Researcher: The target is a bacterial toxin of the BrnT family: MSKARFEWDENKDVENREKHGVAFSLAQYAFADPHRVIAEDLAHSEGEQRYFCFGKVEGGILTVRFTYRSGVIRIFGAGYWRKGKAIYEHNN

The starting binder is a nanobody: QLQLVESGGGLVQAGGSMRLSCAASGEIINYAMGWHRQAPGKQRELVARIGLFLTGYDDSVKGRFTISRDNTKNTVYLQMNSLKVEDTAVYYCAAKRLILINKNRGDPEYWGQGTQVTVSS

The two are predicted to dock like this:
């Protein structure tokens, strides 16, 4: 089975766990939700294009912030946020 | 096809406030929304943008203008405070879809017809 490849900065993973209670190893499972919603972030003109994945993980709708690097999904933030839940539910 | 109609423009004295509205013909939850302006003889310039979570402002309006959206009313607002004569322009609402990475690069930006804002000294 071909699976998406994920990466992240370990320091950002620690920071996210401390701030939001979500490990990036958990956040990757949002991409396994067949009903997931992918959206562009409001792009910063000088950097990589940033995206959101809204997906069901452990009974909640997780919002995952990510970018692509050479076909690999790089996660840099994640949380259970009301706005992301609303977007997921609107599109499902 | 999303249609956008601006309102709320008019004449205002320098130092005053004004709120612009942009009514969309359909749901805007999946769109980035923005305000642009064009002064006589100048190119249209970005004023403010609002995505799904984040906002951005041109440096000339930071601290004075606030963009907001009400997805239940399919409406976007621009609150303009501490207005200057330099803010005089036709203000346009714009929309661009953000949901799903679009493999079809033809998704257009949608534009309103504009509303005049005139700031008198």
């Amino acid at each position: 089975m071909s699976k998406a490849r994920f990466e992240w900065d370990e320091n950002k993973d620690v920071e996210n766990r401390e701030k939001h209670g979500v490990a990036f190893s958990l956040a990757q499972y949002a991409f396994a939700d067949p009903h997931r919603v992918i959206a562009e972030d409001l792009a910063h003109s000088e950097g990589e294009q940033r995206y959101f994945c809204f997906g069901k993980v452990e009974g909640g709708i997780l919002t995952v912030r990510f970018t692509y690097r050479s076909g690999v999904i790089r996660i840099f933030g994640a949380g259970y946020w009301r706005k992301g839940k609303a977007i997921y539910e609107h599109n499902n | 096809q999303l249609q956008l109609v601006e309102s709320g423009g008019g004449l205002v004295q320098a130092g005053g406030s004004m709120r612009l509205s942009c009514a969309a013909s359909g749901e805007i939850i999946n769109y980035a929304m923005g305000w642009h302006r064009q002064a006589p003889g100048k190119q249209r310039e970005l004023v403010a943008r609002i995505g799904l979570f984040l906002t951005g402002y041109d440096d000339s309006v930071k601290g004075r203008f606030t963009i907001s959206r009400d997805n239940t009313k399919n409406t976007v607002y621009l609150q303009m405070n501490s207005l200057k004569v330099e803010d005089t322009a036709v203000y346009y609402c714009a929309a661009k879809r953000l949901i799903l990475i679009n493999k079809n690069r033809g998704d257009p930006e949608y534009w309103g017809q504009g509303t005049q804002v005139t700031v008198s000294s």

What does the site look like?

Modeller: It spans target strand residues V37 to E40, F52, F54, T63 and R65, loop residues D41 to H44 and W81, and a helical stretch from K83 to N91. Numbering is sequential along each chain, not by an antibody scheme. The structures and binding outcomes are all predictions, with no measurements behind them.

Researcher: In the first round, how do the binder changes E27T and F53G affect binding?

Modeller: Negatively, the prediction says. They shorten a CDR1 side chain and remove a CDR2 ring. Neither the start nor this variant can be placed reliably on the target, so contacts cannot explain the result.

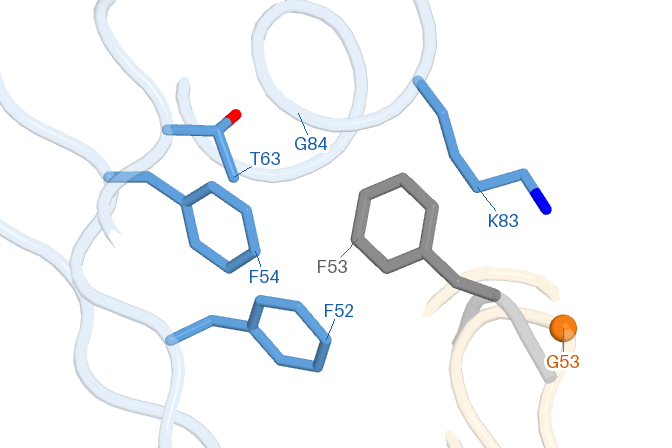
F53G beside target F52, F54, T63, K83 and G84, with the old side chain gray, the new residue orange and target residues blue. In every panel, a dashed line is a polar contact in that particular model; the description keeps to bonds found in a majority of the models.

Researcher: Does F53G with L100I, in CDR3, weaken or strengthen binding?

Modeller: It weakens predicted binding relative to the start. Again there is no dependable pose, and the two changes cannot be separated.

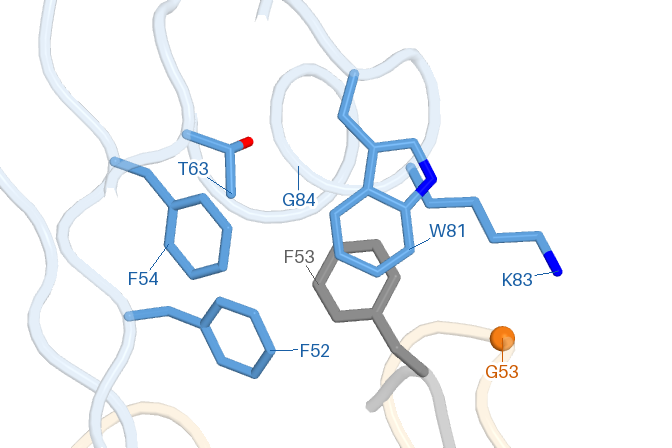
F53G amid target F52, F54, T63, W81, K83 and G84.

Researcher: Is F53G with T55S, both in CDR2, likely to hurt or help?

Modeller: It is expected to hurt, though the binder's placement remains uncertain. All three pairs share F53G, which casts suspicion on it without isolating it. The start remains the running best.

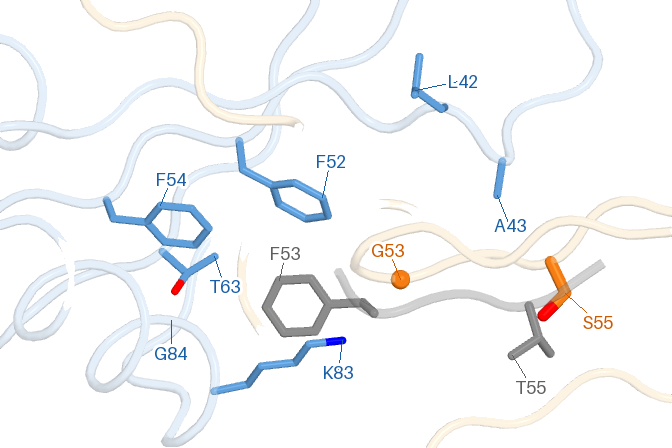
F53G and T55S with target residues including L42, A43, F52 and F54.

Researcher: Is L54E, in CDR2, a neutral change?

Modeller: No, it is predicted to be beneficial, and it becomes the running best. With leucine there is no settled pose, whereas glutamate gives one, with a salt bridge to target R65. That pairing plausibly outweighs repulsion from the target's nearby D41.

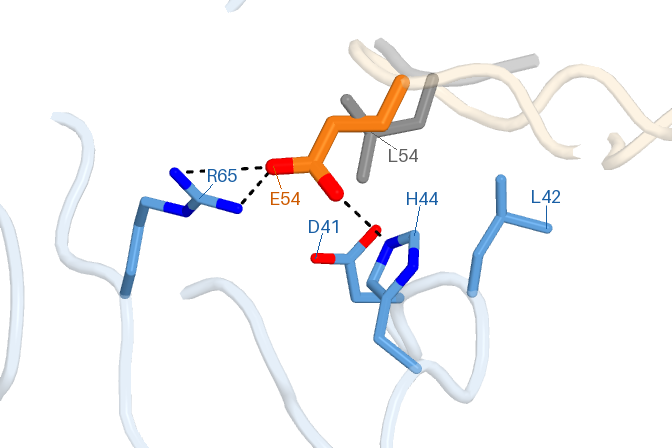
L54E near target D41, L42, H44 and R65.

Researcher: Does adding G56E favour binding or disfavour it?

Modeller: It favours it in the model, and is carried forward. This CDR2 glycine has no consistent contact, while glutamate just grazes target L42 and A43. So light a touch does not readily explain the gain.

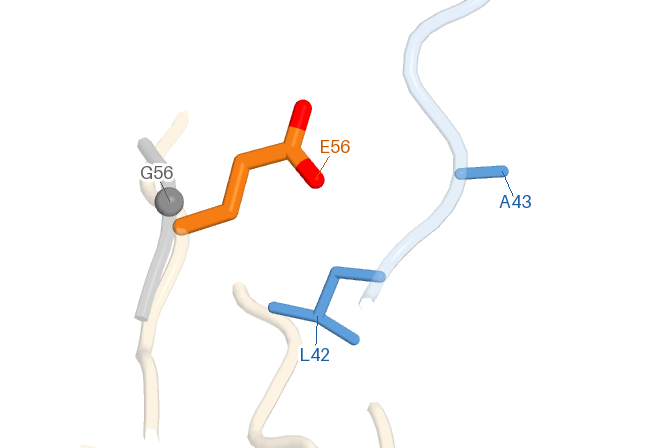
G56E beside target L42 and A43.

Researcher: What do E27Y and I99V together do for the fit at the interface?

Modeller: Predicted binding improves greatly, and both join the running best. In CDR1, tyrosine gives up glutamate's hydrogen bond to target H90 but still lies against that residue. In CDR3, valine keeps isoleucine's contacts with target V37 and A39, while binder L100 loses contact with target Y51. A ring may suit the histidine better, or valine may fit the strand more easily, but neither change can take the credit alone.

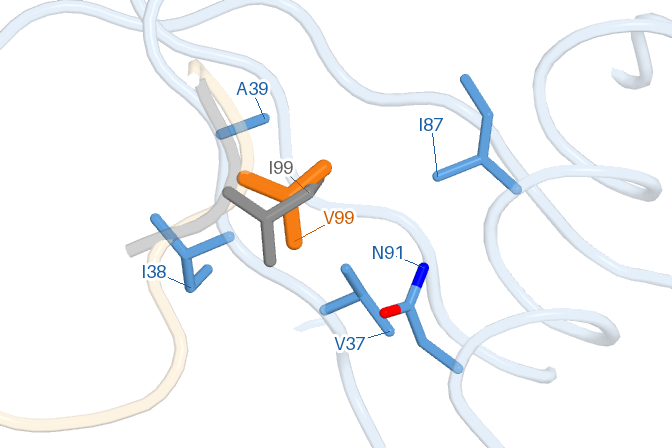
I99V with target V37, I38, A39, I87 and N91.

Researcher: How would you describe the impact of N30S, in CDR1?

Modeller: Strongly negative, by prediction. Both asparagine and serine hydrogen-bond to target N91. Elsewhere, binder V99 loses contact with target A39, and binder L52 gains a backbone hydrogen bond to target K83. Perhaps the shorter serine keeps its bond only by shifting the binder.

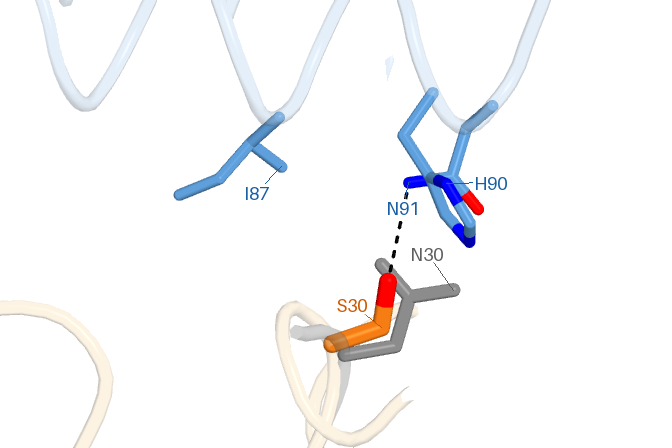
N30S near target I87, H90 and N91.

Researcher: Does V99A weaken or strengthen binding?

Modeller: It weakens computed binding sharply. Valine rests on target V37 and A39, while the alanine variant has no reliable pose. Isoleucine also reaches both residues, so a lone methyl is probably too small for this hydrophobic patch.

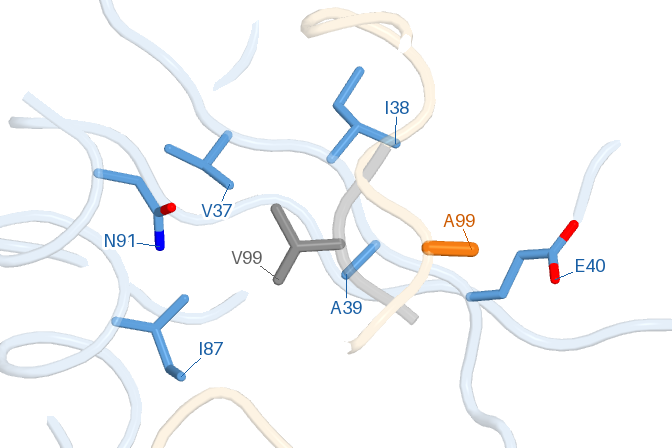
V99A beside target V37 to E40, I87 and N91.

Researcher: Is F53G alone, on the running best, likely to hurt or help?

Modeller: It is expected to hurt badly. The binder's ring nestles among target F52, F54, T63, W81 and K83, and with glycine the placement becomes uncertain. This round isolates the change, which presumably empties a largely aromatic pocket and may also loosen the loop.

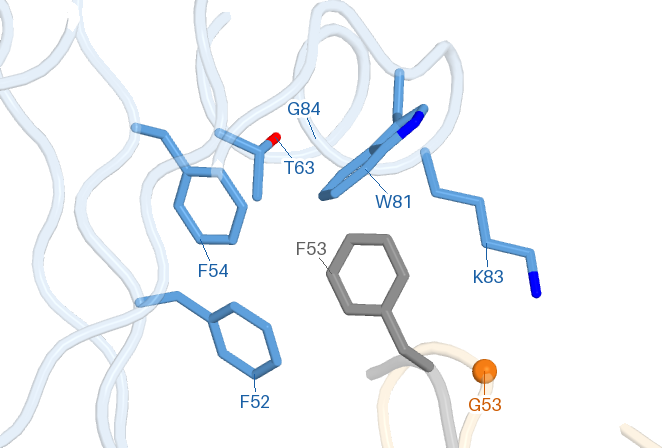
F53G, overlaid on the earlier pose, with target F52, F54, T63, W81, K83 and G84.

Researcher: Is G51V neutral as far as binding goes?

Modeller: No, it is predicted to be very detrimental. This CDR2 glycine only brushes target L42, yet valine leaves no trustworthy pose. There may be no room for a branched side chain, or the loop may need glycine's backbone freedom.

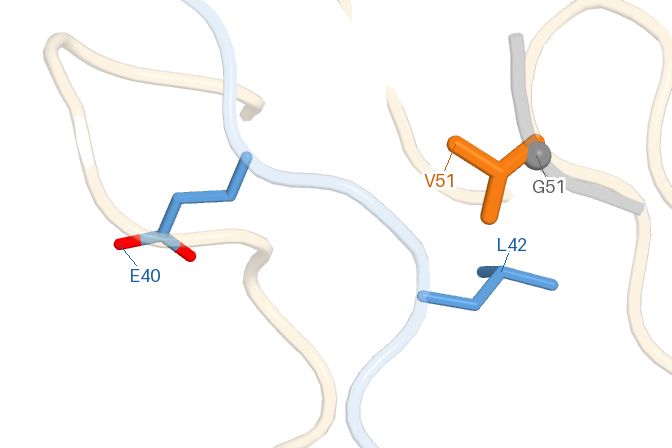
G51V, overlaid on the earlier pose, near target E40 and L42.

Researcher: Does I50L, next door, favour binding or disfavour it?

Modeller: It disfavours it in the model. Either isomer makes only glancing contact with target L42, so the contacts leave this loss unexplained.

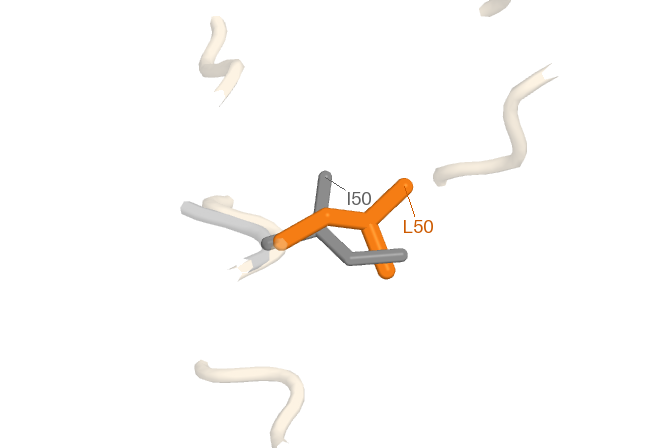
I50L, with no target residue close enough to be drawn.

Researcher: Does Y27F alter complementarity with the target?

Modeller: Predicted binding is about unchanged, and the running best keeps tyrosine. Both rings sit against target H90, which suggests that the hydroxyl contributes little.

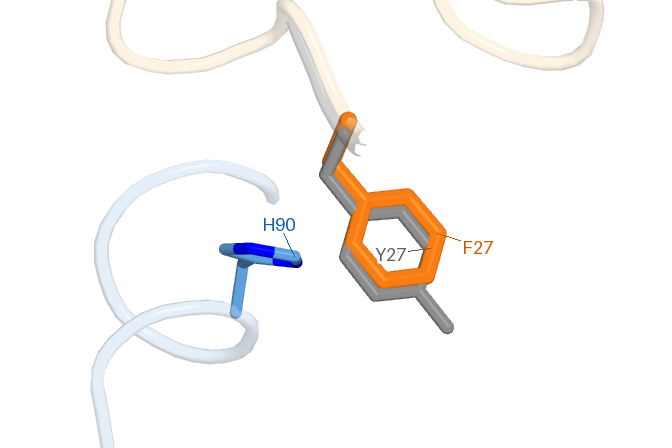
Y27F beside target H90.

Researcher: What is the impact of I29T, in CDR1?

Modeller: Negative, according to the prediction. Isoleucine covers A86, I87 and H90 on the target helix, whereas threonine reaches only H90. A smaller, more polar side chain seems a poorer match for that mostly hydrophobic surface.

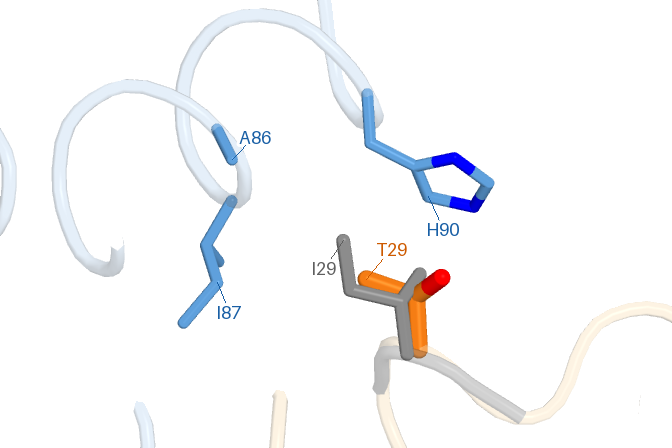
I29T with target A86, I87 and H90.

Researcher: Does L98H, in CDR3, weaken or strengthen binding?

Modeller: It weakens modelled binding greatly. The backbone hydrogen bond with target E40 survives, but the side chain's packing moves from target E40 to L42. Backbone pairing apparently is not enough, and the polar ring may be a poor substitute for leucine's shape.

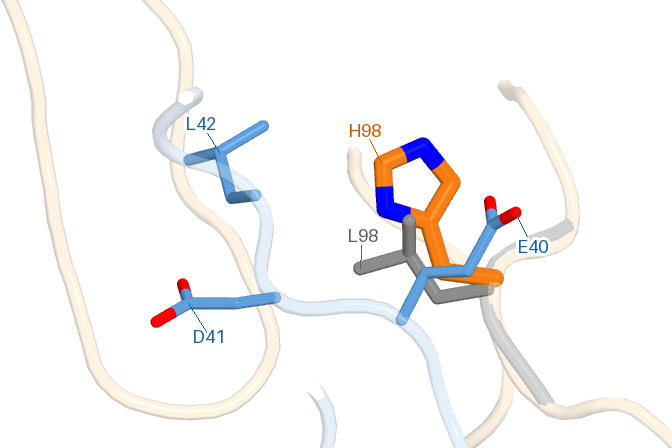
L98H near target E40, D41 and L42.

Researcher: Is I29F likely to hurt or help the interaction?

Modeller: It is expected to hurt a great deal. Phenylalanine touches the same helix residues as isoleucine, but binder Y27 loses target H90, and binder V99 loses target A39. The extra bulk may push other parts of the interface apart.

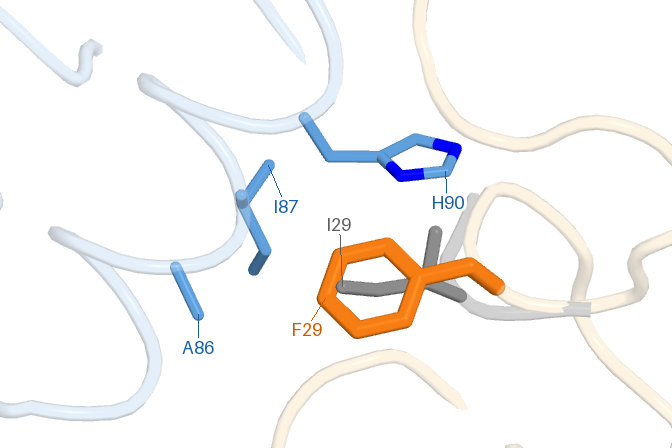
I29F with target A86, I87 and H90.

Researcher: Is L98E a neutral change?

Modeller: No, it is computed to be highly detrimental. Leucine lies against target E40 and pairs with its backbone, while the glutamate variant cannot be placed with confidence. Like charges may repel here, although histidine's result suggests that losing leucine is costly in itself.

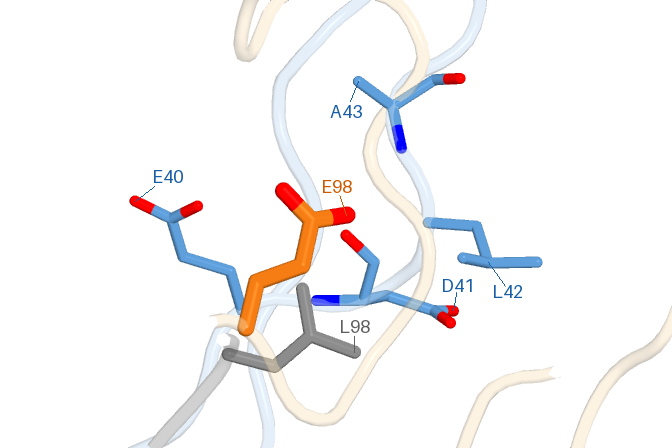
L98E, overlaid on the earlier pose, beside target E40 to A43.

Researcher: Do N30Y and E54Y together favour binding or disfavour it?

Modeller: They strongly disfavour it in the prediction. Bulky rings replace the side chains that hydrogen-bond to target N91 and form the salt bridge with target R65, and no clear pose remains. Either change, or both, could be responsible.

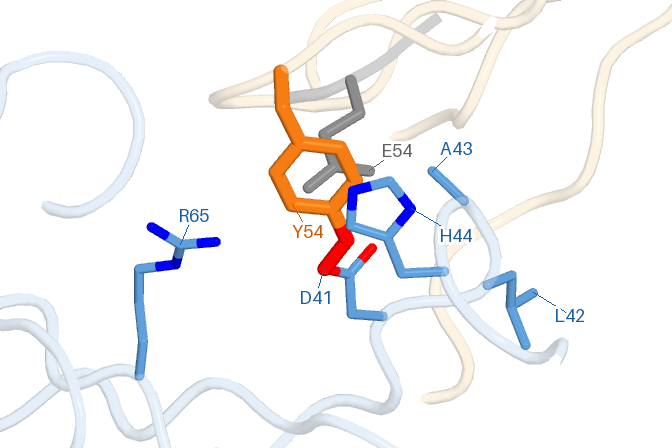
E54Y near target D41 to H44 and R65.

Researcher: Which design ranks best overall?

Modeller: The one carrying E27Y, L54E, G56E and I99V, which has a confident modelled interface and is predicted to bind far better than the start: QLQLVESGGGLVQAGGSMRLSCAASGYIINYAMGWHRQAPGKQRELVARIGLFETEYDDSVKGRFTISRDNTKNTVYLQMNSLKVEDTAVYYCAAKRLVLINKNRGDPEYWGQGTQVTVSS

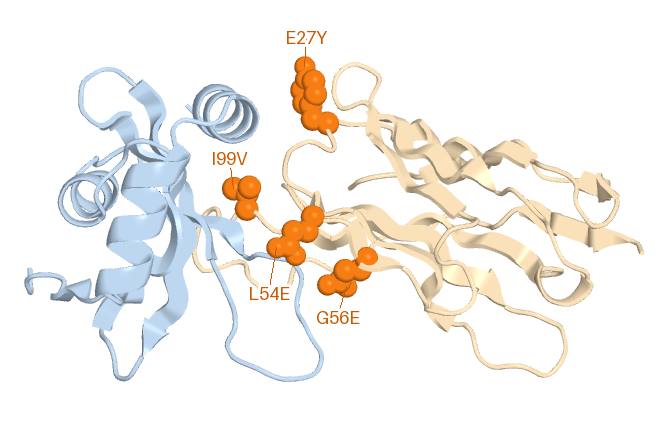
The whole final complex, with the target pale blue, the binder pale orange and side chains that differ from the start as orange spheres.

Researcher: What does this target want from a binder?

Modeller: The predictions favour a hydrophobic centre in CDR2, with binder F53 in the pocket around target F52, F54 and W81, and binder L52 alongside. Nearby, they favour glutamate at binder position 54, facing target R65, and at 56, which in the final model joins binder R49 against target L42.

Along the target helix, they favour an aromatic ring at binder position 27, a mid-sized hydrophobic isoleucine at 29, and asparagine at 30 for target N91. Along the target strand, they favour aliphatic CDR3 residues: binder L98 and L100 pair with the backbone of target E40 and I38, while binder V99 covers target V37 and A39.

In the binder, they argue against stripping the ring from 53, shrinking 99 to alanine, putting polar or acidic residues at 98, and making 29 bulkier or more polar. They also favour leaving I50, G51 and N30 alone, since even a change that keeps its local contact can lower predicted binding.